Researcher: The target is the chloroplast 50S ribosomal protein L23, possibly just one domain of it.

Its sequence is: MKKIEDSNTLVFIVDLRAGKKKIKDAVKKMYDIQTKKVNTLIRPDGTKKAYVRLTPDYDALDVANKIGII

The starting antibody Fv is: VH: EVQLVQSGAEVKKPGASVKVSCKASGYDFKYHNIHWVRQAPGQGLEWIGGILVFFGQPFYRRKFQGRVTMTADTSTSTVYMELSSLRSEDTAVYYCARTADPLTQYFAYWGQGTLVTVSS VL: DVQVTQSPSSLSASVGDRVTITCRSSQSLLDYYGYNYLSWYLHKPGKAPQLLIYEVSNRASGVPDRFSGSGSGTDFTLTISSLQPEDFATYYCQQVYEGQSTFGQGTKVEIK

The two are predicted to dock like this:
Amino acid sequence: MKKIEDSNTLVFIVDLRAGKKKIKDAVKKMYDIQTKKVNTLIRPDGTKKAYVRLTPDYDALDVANKIGII
Amino acid sequence: EVQLVQSGAEVKKPGASVKVSCKASGYDFKYHNIHWVRQAPGQGLEWIGGILVFFGQPFYRRKFQGRVTMTADTSTSTVYMELSSLRSEDTAVYYCARTADPLTQYFAYWGQGTLVTVSS
Amino acid sequence: DVQVTQSPSSLSASVGDRVTITCRSSQSLLDYYGYNYLSWYLHKPGKAPQLLIYEVSNRASGVPDRFSGSGSGTDFTLTISSLQPEDFATYYCQQVYEGQSTFGQGTKVEIK
């Protein structure tokens, strides 16, 4: 079962310099959705991932399907 | 006011690669997505893939996975599509297009098209 | 992959005619919330495609009232109520499903 379905979370690859607030603000600006929490992780290959948890009134899987991720 | 201006026509041999550019203006480049659609002679429209410009994150039609690379350069407001291992079937007009809204995949704004010809 | 088939492949019509084009998908296009992501485009030789209808039935900005869309699930229709000289073109439906976009093969509308 995907993390998106279990935790209402979108996963993005982001610029290493992208901070949590910038990511949160961009998601609201682009998608007009509310986020509950943003966590970031830098992988060993040097890529940074953002885990964007949505508020319960939004469905991460639906958003992901609309924008073309997963 | 929204404009997408593509690079000029290309002639390539089979097995080569081609890189087409799409320079955007008239909107906040980072907050909108760019897709690529092609039309081979006598054929319909075919979606290739797109890129989430804010994230620099591409996604491709499964048919093109492994042969196509899409990138964005926010400093020049330009998106690139590179197609490798070209075949004669890849001869087409290639369009970049911007979605009407970042939360959609319907294309309100289109570039003028770039003819790519693959011939022996 | 979802496949999308248009009917007819071509048609001949006169100015003033009512024209109906259908688009059928190999499986239902309804998302989790019951929404359809099907759009219609107009394409003329030498020009970029033009968005006409999005999300089944919504006209894009600047698109005349004579264009309308309807349908649900697997079957969708574009109707031109009174064909005008500028409407002779090839029409494509586009569906989006699981992040993948697919165009129909096109319907060429020619002058009779």

What is the site like?

Modeller: Numbering each chain sequentially, it centres on target Phe12 and Val14 in a strand, and Ala26, Met30, Tyr31 and Val63 in helices. This hydrophobic patch has charged neighbours, including target Lys22, Lys29, Asp62 and Lys66. All structures and binding changes here are computed predictions, not measurements.

Researcher: Take VH phenylalanine 55 to tryptophan with VL tyrosine 33 to leucine. The phenylalanine, in CDR-H2, rests against target Phe12, Val14 and Met30; the tyrosine, in CDR-L1, meets target Asp59 and Asp62. Better, worse or a tie?

Modeller: Worse, by prediction, with no reliable pose. Tryptophan may crowd the patch, but either replacement could be responsible.

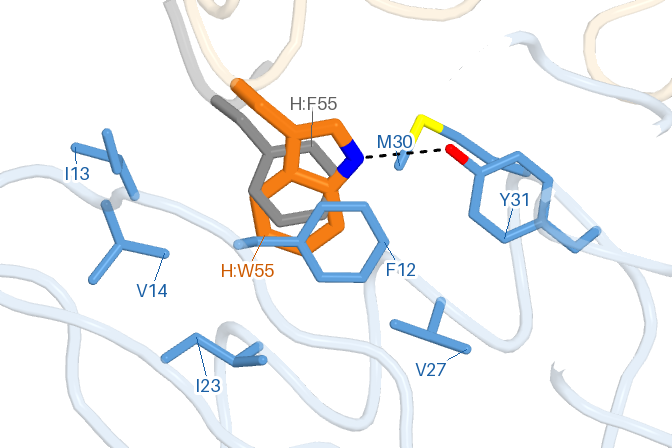
VH phenylalanine 55 to tryptophan, old side chain gray and new orange, with target residues including Phe12, Val14 and Met30 in blue. In every panel, a dashed line is a polar contact in that particular model; the text goes by what most predictions agree on, which may be fewer bonds.

Researcher: Is VH leucine 103 to threonine with VL tyrosine 32 to tryptophan worth pursuing? The CDR-H3 leucine contacts target Tyr31, Val63 and Lys66, while the tyrosine grazes target Asp59.

Modeller: No, it is predicted to bind worse, and its placement is uncertain. Threonine may be too short and polar there, though its effect is not isolated.

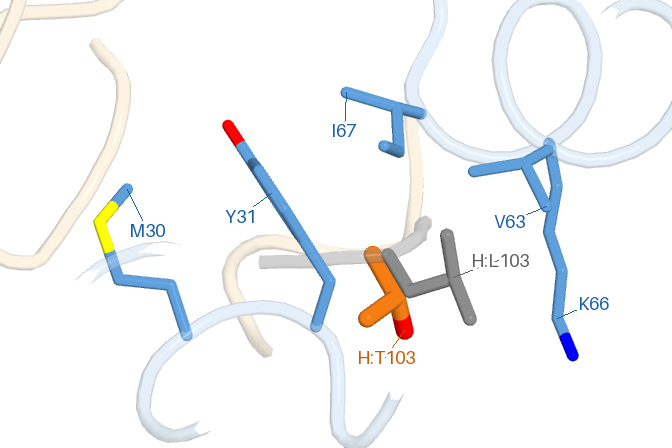
VH leucine 103 to threonine, near target Tyr31, Val63 and Lys66.

Researcher: At that same contact, does VH leucine 103 to glutamate alone keep, gain or lose binding?

Modeller: It is expected to lose binding, and no dependable pose emerges. Despite target Lys66 nearby, this spot probably needs hydrophobic packing more than an opposite charge.

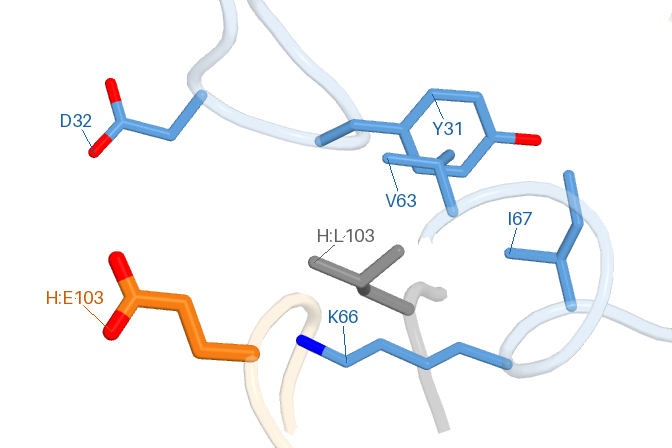
VH leucine 103 to glutamate, overlaid on the earlier pose beside target Tyr31, Val63 and Lys66.

Researcher: How would you tag VH phenylalanine 54 to tryptophan with VH threonine 104 to serine? The CDR-H2 phenylalanine lies along target Lys22, Ala26 and Met30; the threonine brushes target Lys66.

Modeller: Better, as modelled, so both enter the running best. VH Trp54 keeps those contacts and adds target Ile23, while VH Ser104 stays marginal. VH Leu52 and Phe59 also reach target Ile67. The larger ring plausibly covers more of the helix, but serine may contribute.

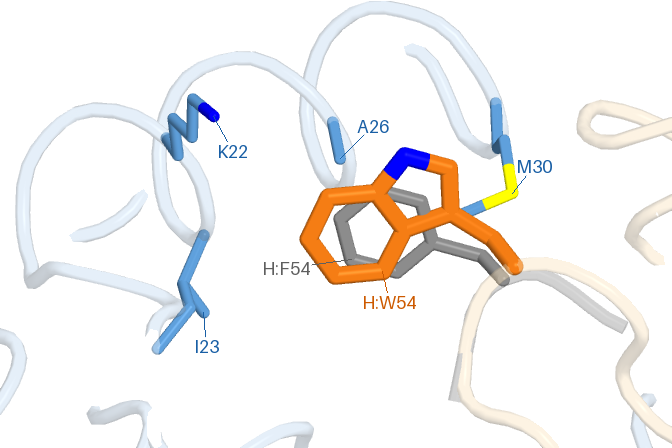
VH phenylalanine 54 to tryptophan, with target Lys22, Ile23, Ala26 and Met30.

Researcher: Does VH tyrosine 31 to tryptophan with VH proline 102 to valine merit pursuit? The CDR-H1 tyrosine leans on target Lys29 and Met30, the CDR-H3 proline on target Met30 and Tyr31.

Modeller: No, predicted binding is far worse, without a trustworthy pose. Extra bulk or the loss of proline's rigidity could disturb the fit around target Met30.

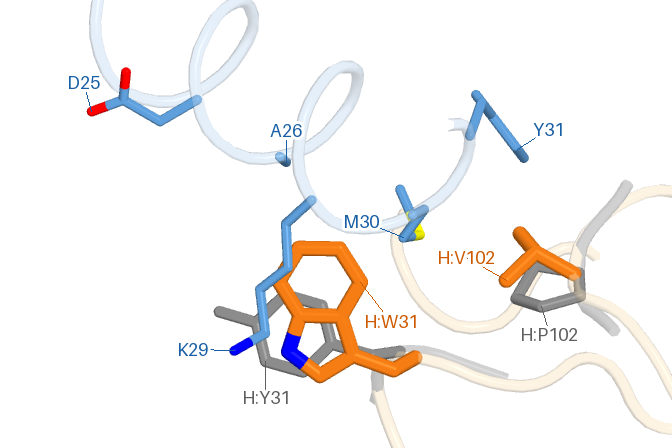
VH tyrosine 31 to tryptophan and proline 102 to valine, overlaid on the earlier pose near target Lys29, Met30 and Tyr31.

Researcher: What is expected from VH tyrosine 31 to lysine alone, against target Lys29 and Met30?

Modeller: A large predicted loss of binding, with no settled pose. The replacement removes a ring and brings positive charge toward target Lys29; both probably hurt.

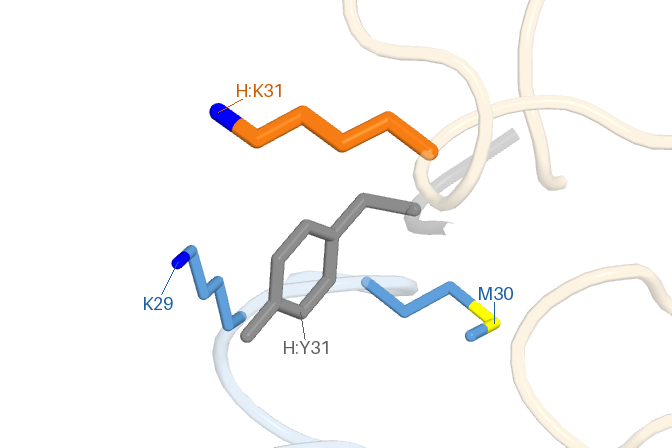
VH tyrosine 31 to lysine, beside target Lys29 and Met30.

Researcher: Next is VL tyrosine 37 to glutamate. In the running best, this CDR-L1 tyrosine lies against target Lys66 and hydrogen-bonds to it. Better, worse or level?

Modeller: Far worse in the prediction, and the new contacts are uncertain. A short carboxylate apparently cannot substitute for a ring lying along the lysine.

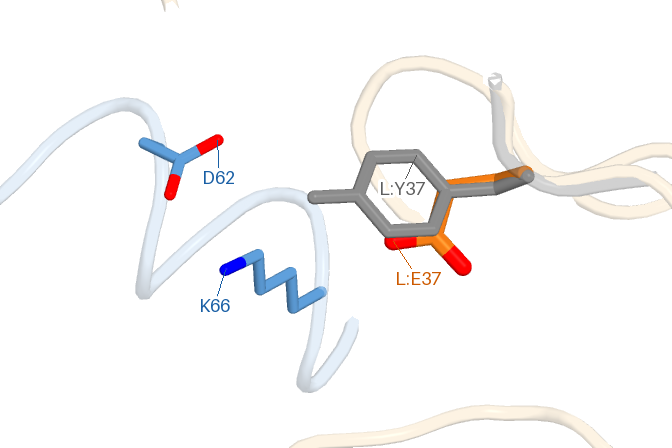
VL tyrosine 37 to glutamate, overlaid on the earlier pose with target Asp62 and Lys66.

Researcher: Is VH phenylalanine 55 to tyrosine with VH phenylalanine 59 to histidine worth taking further? The first covers target Phe12, Val14 and Met30, the second target Ile67 and Gly68.

Modeller: No, modelled binding is much worse, and the candidate cannot be placed reliably. Both replacements add polar atoms to nonpolar contacts, where burying either could be costly.

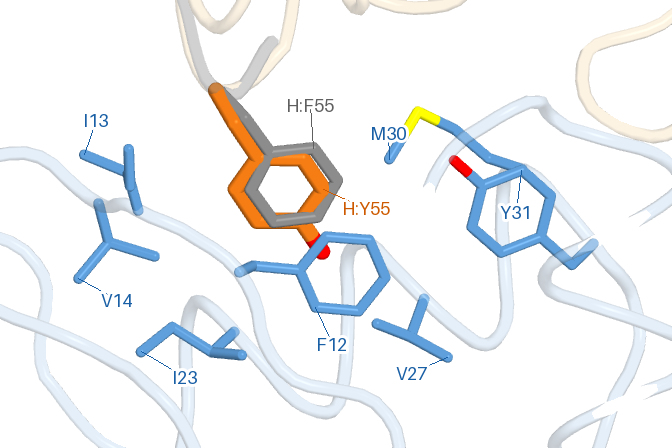
VH phenylalanine 55 to tyrosine, overlaid on the earlier pose among target Phe12, Val14 and Met30.

Researcher: Consider VH proline 58 to alanine in CDR-H2 and VL glycine 34 to tyrosine in CDR-L1. Neither original residue touches the target consistently. Is binding kept, gained or lost?

Modeller: A gain is predicted, and both join the running best. Neither new residue makes a lasting contact, so the contacts do not explain it.

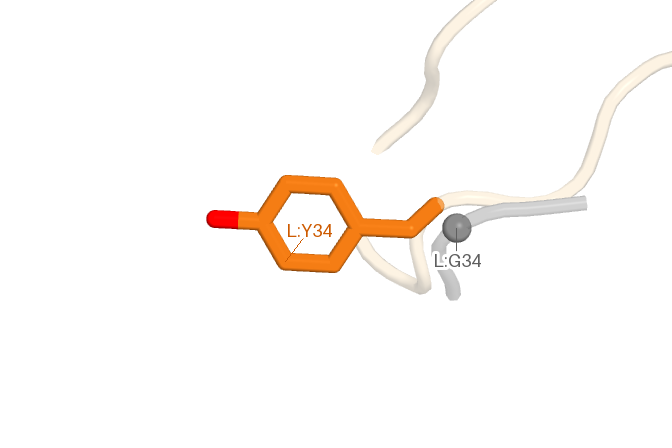
VL glycine 34 to tyrosine, with no target residue close enough to draw.

Researcher: How does VH lysine 30 to glutamate with VH tyrosine 31 to lysine rate? The original lysine skims target Met30, and the tyrosine rests on target Lys29 and Met30.

Modeller: Worse, as computed. Both new residues make only glancing contact. VH Asp28 gains a salt bridge to target Lys29, but VH Leu103 loses target Val63 and Lys66. The lost packing seems to outweigh the bridge.

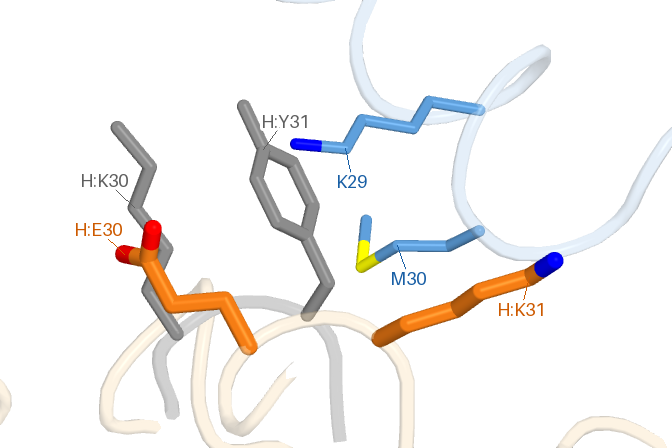
VH lysine 30 to glutamate and tyrosine 31 to lysine, near target Lys29 and Met30.

Researcher: Would you pursue VL glutamate 98 to aspartate with VL glycine 99 to alanine, in CDR-L3? Both originals lightly touch target Asn65; the glutamate also grazes target Ile70, the glycine target Gly68.

Modeller: No, it is predicted to bind far worse. Both new residues make backbone hydrogen bonds with target Asn65, and the alanine meets target Gly68 and Ile70. However, the pose moves, and VH Leu52 and Phe59 lose target Ile67. Local gains may come at the expense of the wider fit.

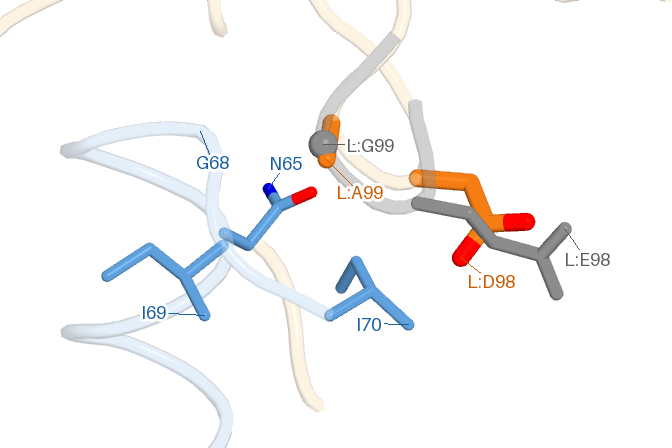
VL glutamate 98 to aspartate and glycine 99 to alanine, with target Asn65, Gly68 and Ile70.

Researcher: What happens to binding with VH phenylalanine 55 to leucine and VL tyrosine 32 to histidine? The phenylalanine spans target Phe12, Val14 and Met30; the tyrosine just reaches target Asp59.

Modeller: It is expected to fall sharply. VH Leu55 retains only target Phe12, and VL His32 has no stable contact. The antibody shifts: VH Trp54 trades target Lys22 and Ile23 for target Tyr31, and VH Leu52 leaves target Phe12. Leucine may underfill the patch, though histidine could share the blame.

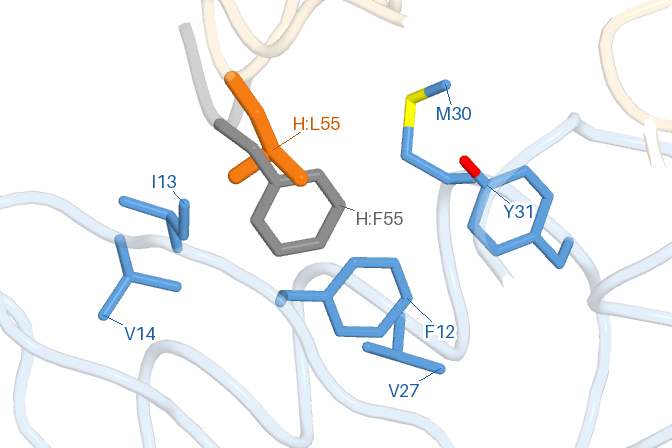
VH phenylalanine 55 to leucine, among target Phe12, Val14 and Met30.

Researcher: And VH tyrosine 31 to lysine alone on the present running best, where the ring still meets target Lys29 and Met30: better, worse or tied?

Modeller: Far worse, by prediction. The lysine hardly reaches either, VH Trp54 loses target Ile23, and VH Leu103 loses target Val63. The loss is milder with VH Glu30 alongside, suggesting that a neighbouring negative charge partly compensates.

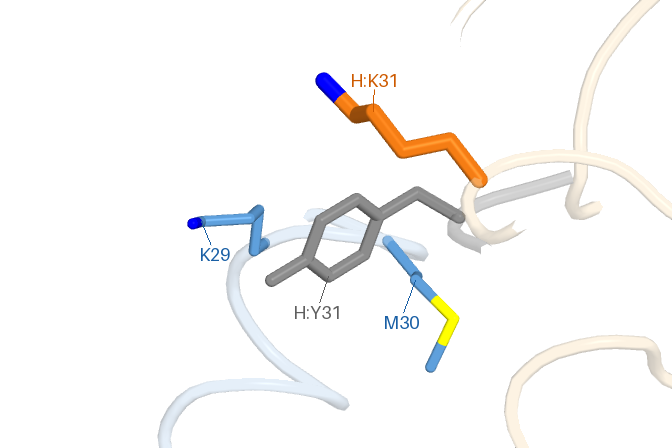
VH tyrosine 31 to lysine, with target Lys29 and Met30.

Researcher: Is VH phenylalanine 59 to tryptophan with VL valine 96 to threonine worth following? The phenylalanine sits on target Ile67 and Gly68; the CDR-L3 valine brushes target Asn65.

Modeller: No, computed binding is far worse, with no convincing pose. There may be too little room for tryptophan, but the two effects cannot be separated.

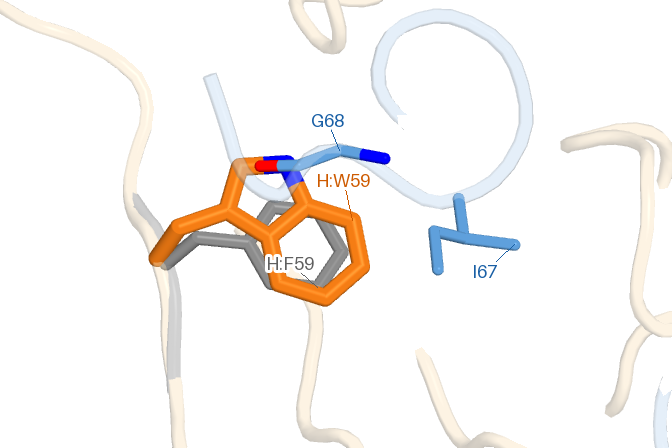
VH phenylalanine 59 to tryptophan, overlaid on the earlier pose by target Ile67 and Gly68.

Researcher: Take VL aspartate 31 to serine. This CDR-L1 aspartate lies near target Asp62 in the starting design but has no consistent contact now. Keep, gain or lose?

Modeller: It is expected to gain binding, and becomes the running best. The serine has no consistent contact either, while VH Phe55 adds target Tyr31. Relief of repulsion between like charges is a plausible reason.

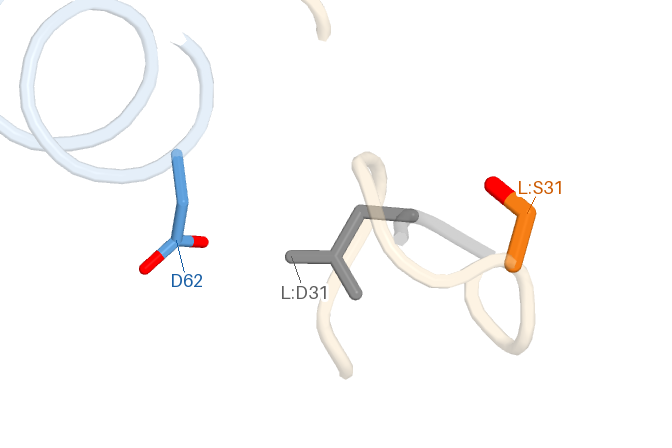
VL aspartate 31 to serine, near target Asp62.

Researcher: Which tag fits VH tyrosine 31 to lysine with VL tyrosine 37 to phenylalanine? The VH ring contacts target Lys29 and Met30, the VL ring target Lys66.

Modeller: Far worse, as modelled. VL Phe37 keeps its contact, but VH Lys31 only grazes target Lys29, and VH loses packing against target Ile23, Val63 and Ile67. Since lysine alone causes a large predicted loss, this says little about the phenylalanine.

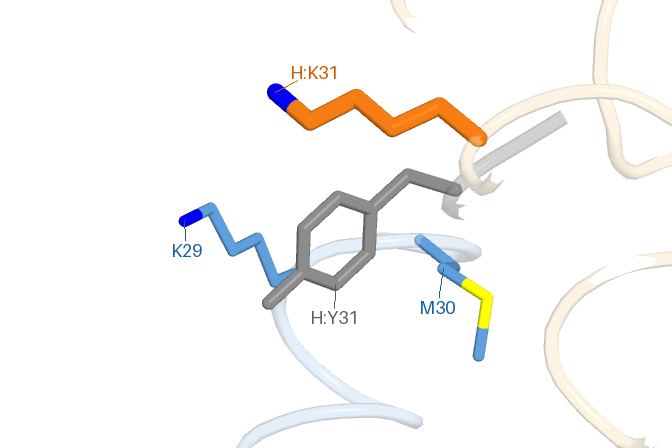
VH tyrosine 31 to lysine, alongside target Lys29 and Met30.

Researcher: Which candidate is best overall?

Modeller: The one carrying VH Trp54, Ala58 and Ser104 with VL Ser31 and Tyr34. It is predicted to bind far better than the start, with a confidently modelled interface.

Its sequence is: VH: EVQLVQSGAEVKKPGASVKVSCKASGYDFKYHNIHWVRQAPGQGLEWIGGILVWFGQAFYRRKFQGRVTMTADTSTSTVYMELSSLRSEDTAVYYCARTADPLSQYFAYWGQGTLVTVSS VL: DVQVTQSPSSLSASVGDRVTITCRSSQSLLSYYYYNYLSWYLHKPGKAPQLLIYEVSNRASGVPDRFSGSGSGTDFTLTISSLQPEDFATYYCQQVYEGQSTFGQGTKVEIK

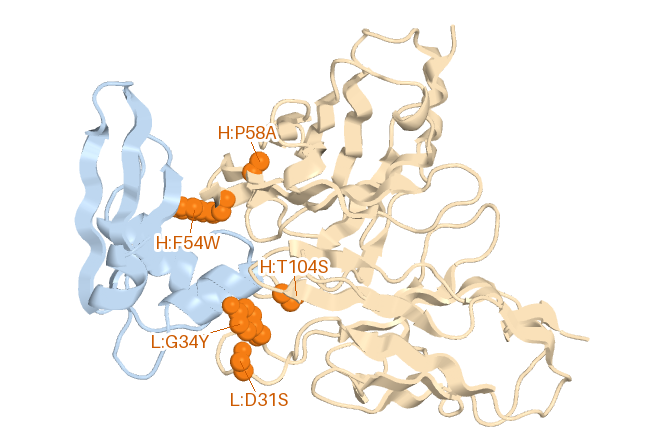
The final complex, target pale blue and binder pale orange, with side chains that differ from the start as orange spheres.

Researcher: What does this target want from a binder?

Modeller: The predictions favor aromatic and hydrophobic side chains around target Met30. In CDR-H2, that means a broad ring at VH 54 along the target helix, phenylalanine at VH 55 over target Phe12 and Val14, and VH Leu52 and Phe59 against target Ile67. VH Tyr31 covers target Lys29 and Met30, while VH Pro102 and Leu103 meet target Tyr31. VL supplies a ring at 37 against target Lys66 and does better with neutral serine than aspartate at 31. Hydrogen bonds link VH Gln57 to the backbone of target Ile13, VL Tyr32 to target Asp59, and the backbones of VL Gly99 and target Asn65.

The predictions disfavor trading packing for charge at VH 31, VH 103 or VL 37, even beside an opposite charge. Changing size or polarity at VH 55 and 59, or enlarging VL Gly99, also looks risky, though that evidence comes only from paired replacements.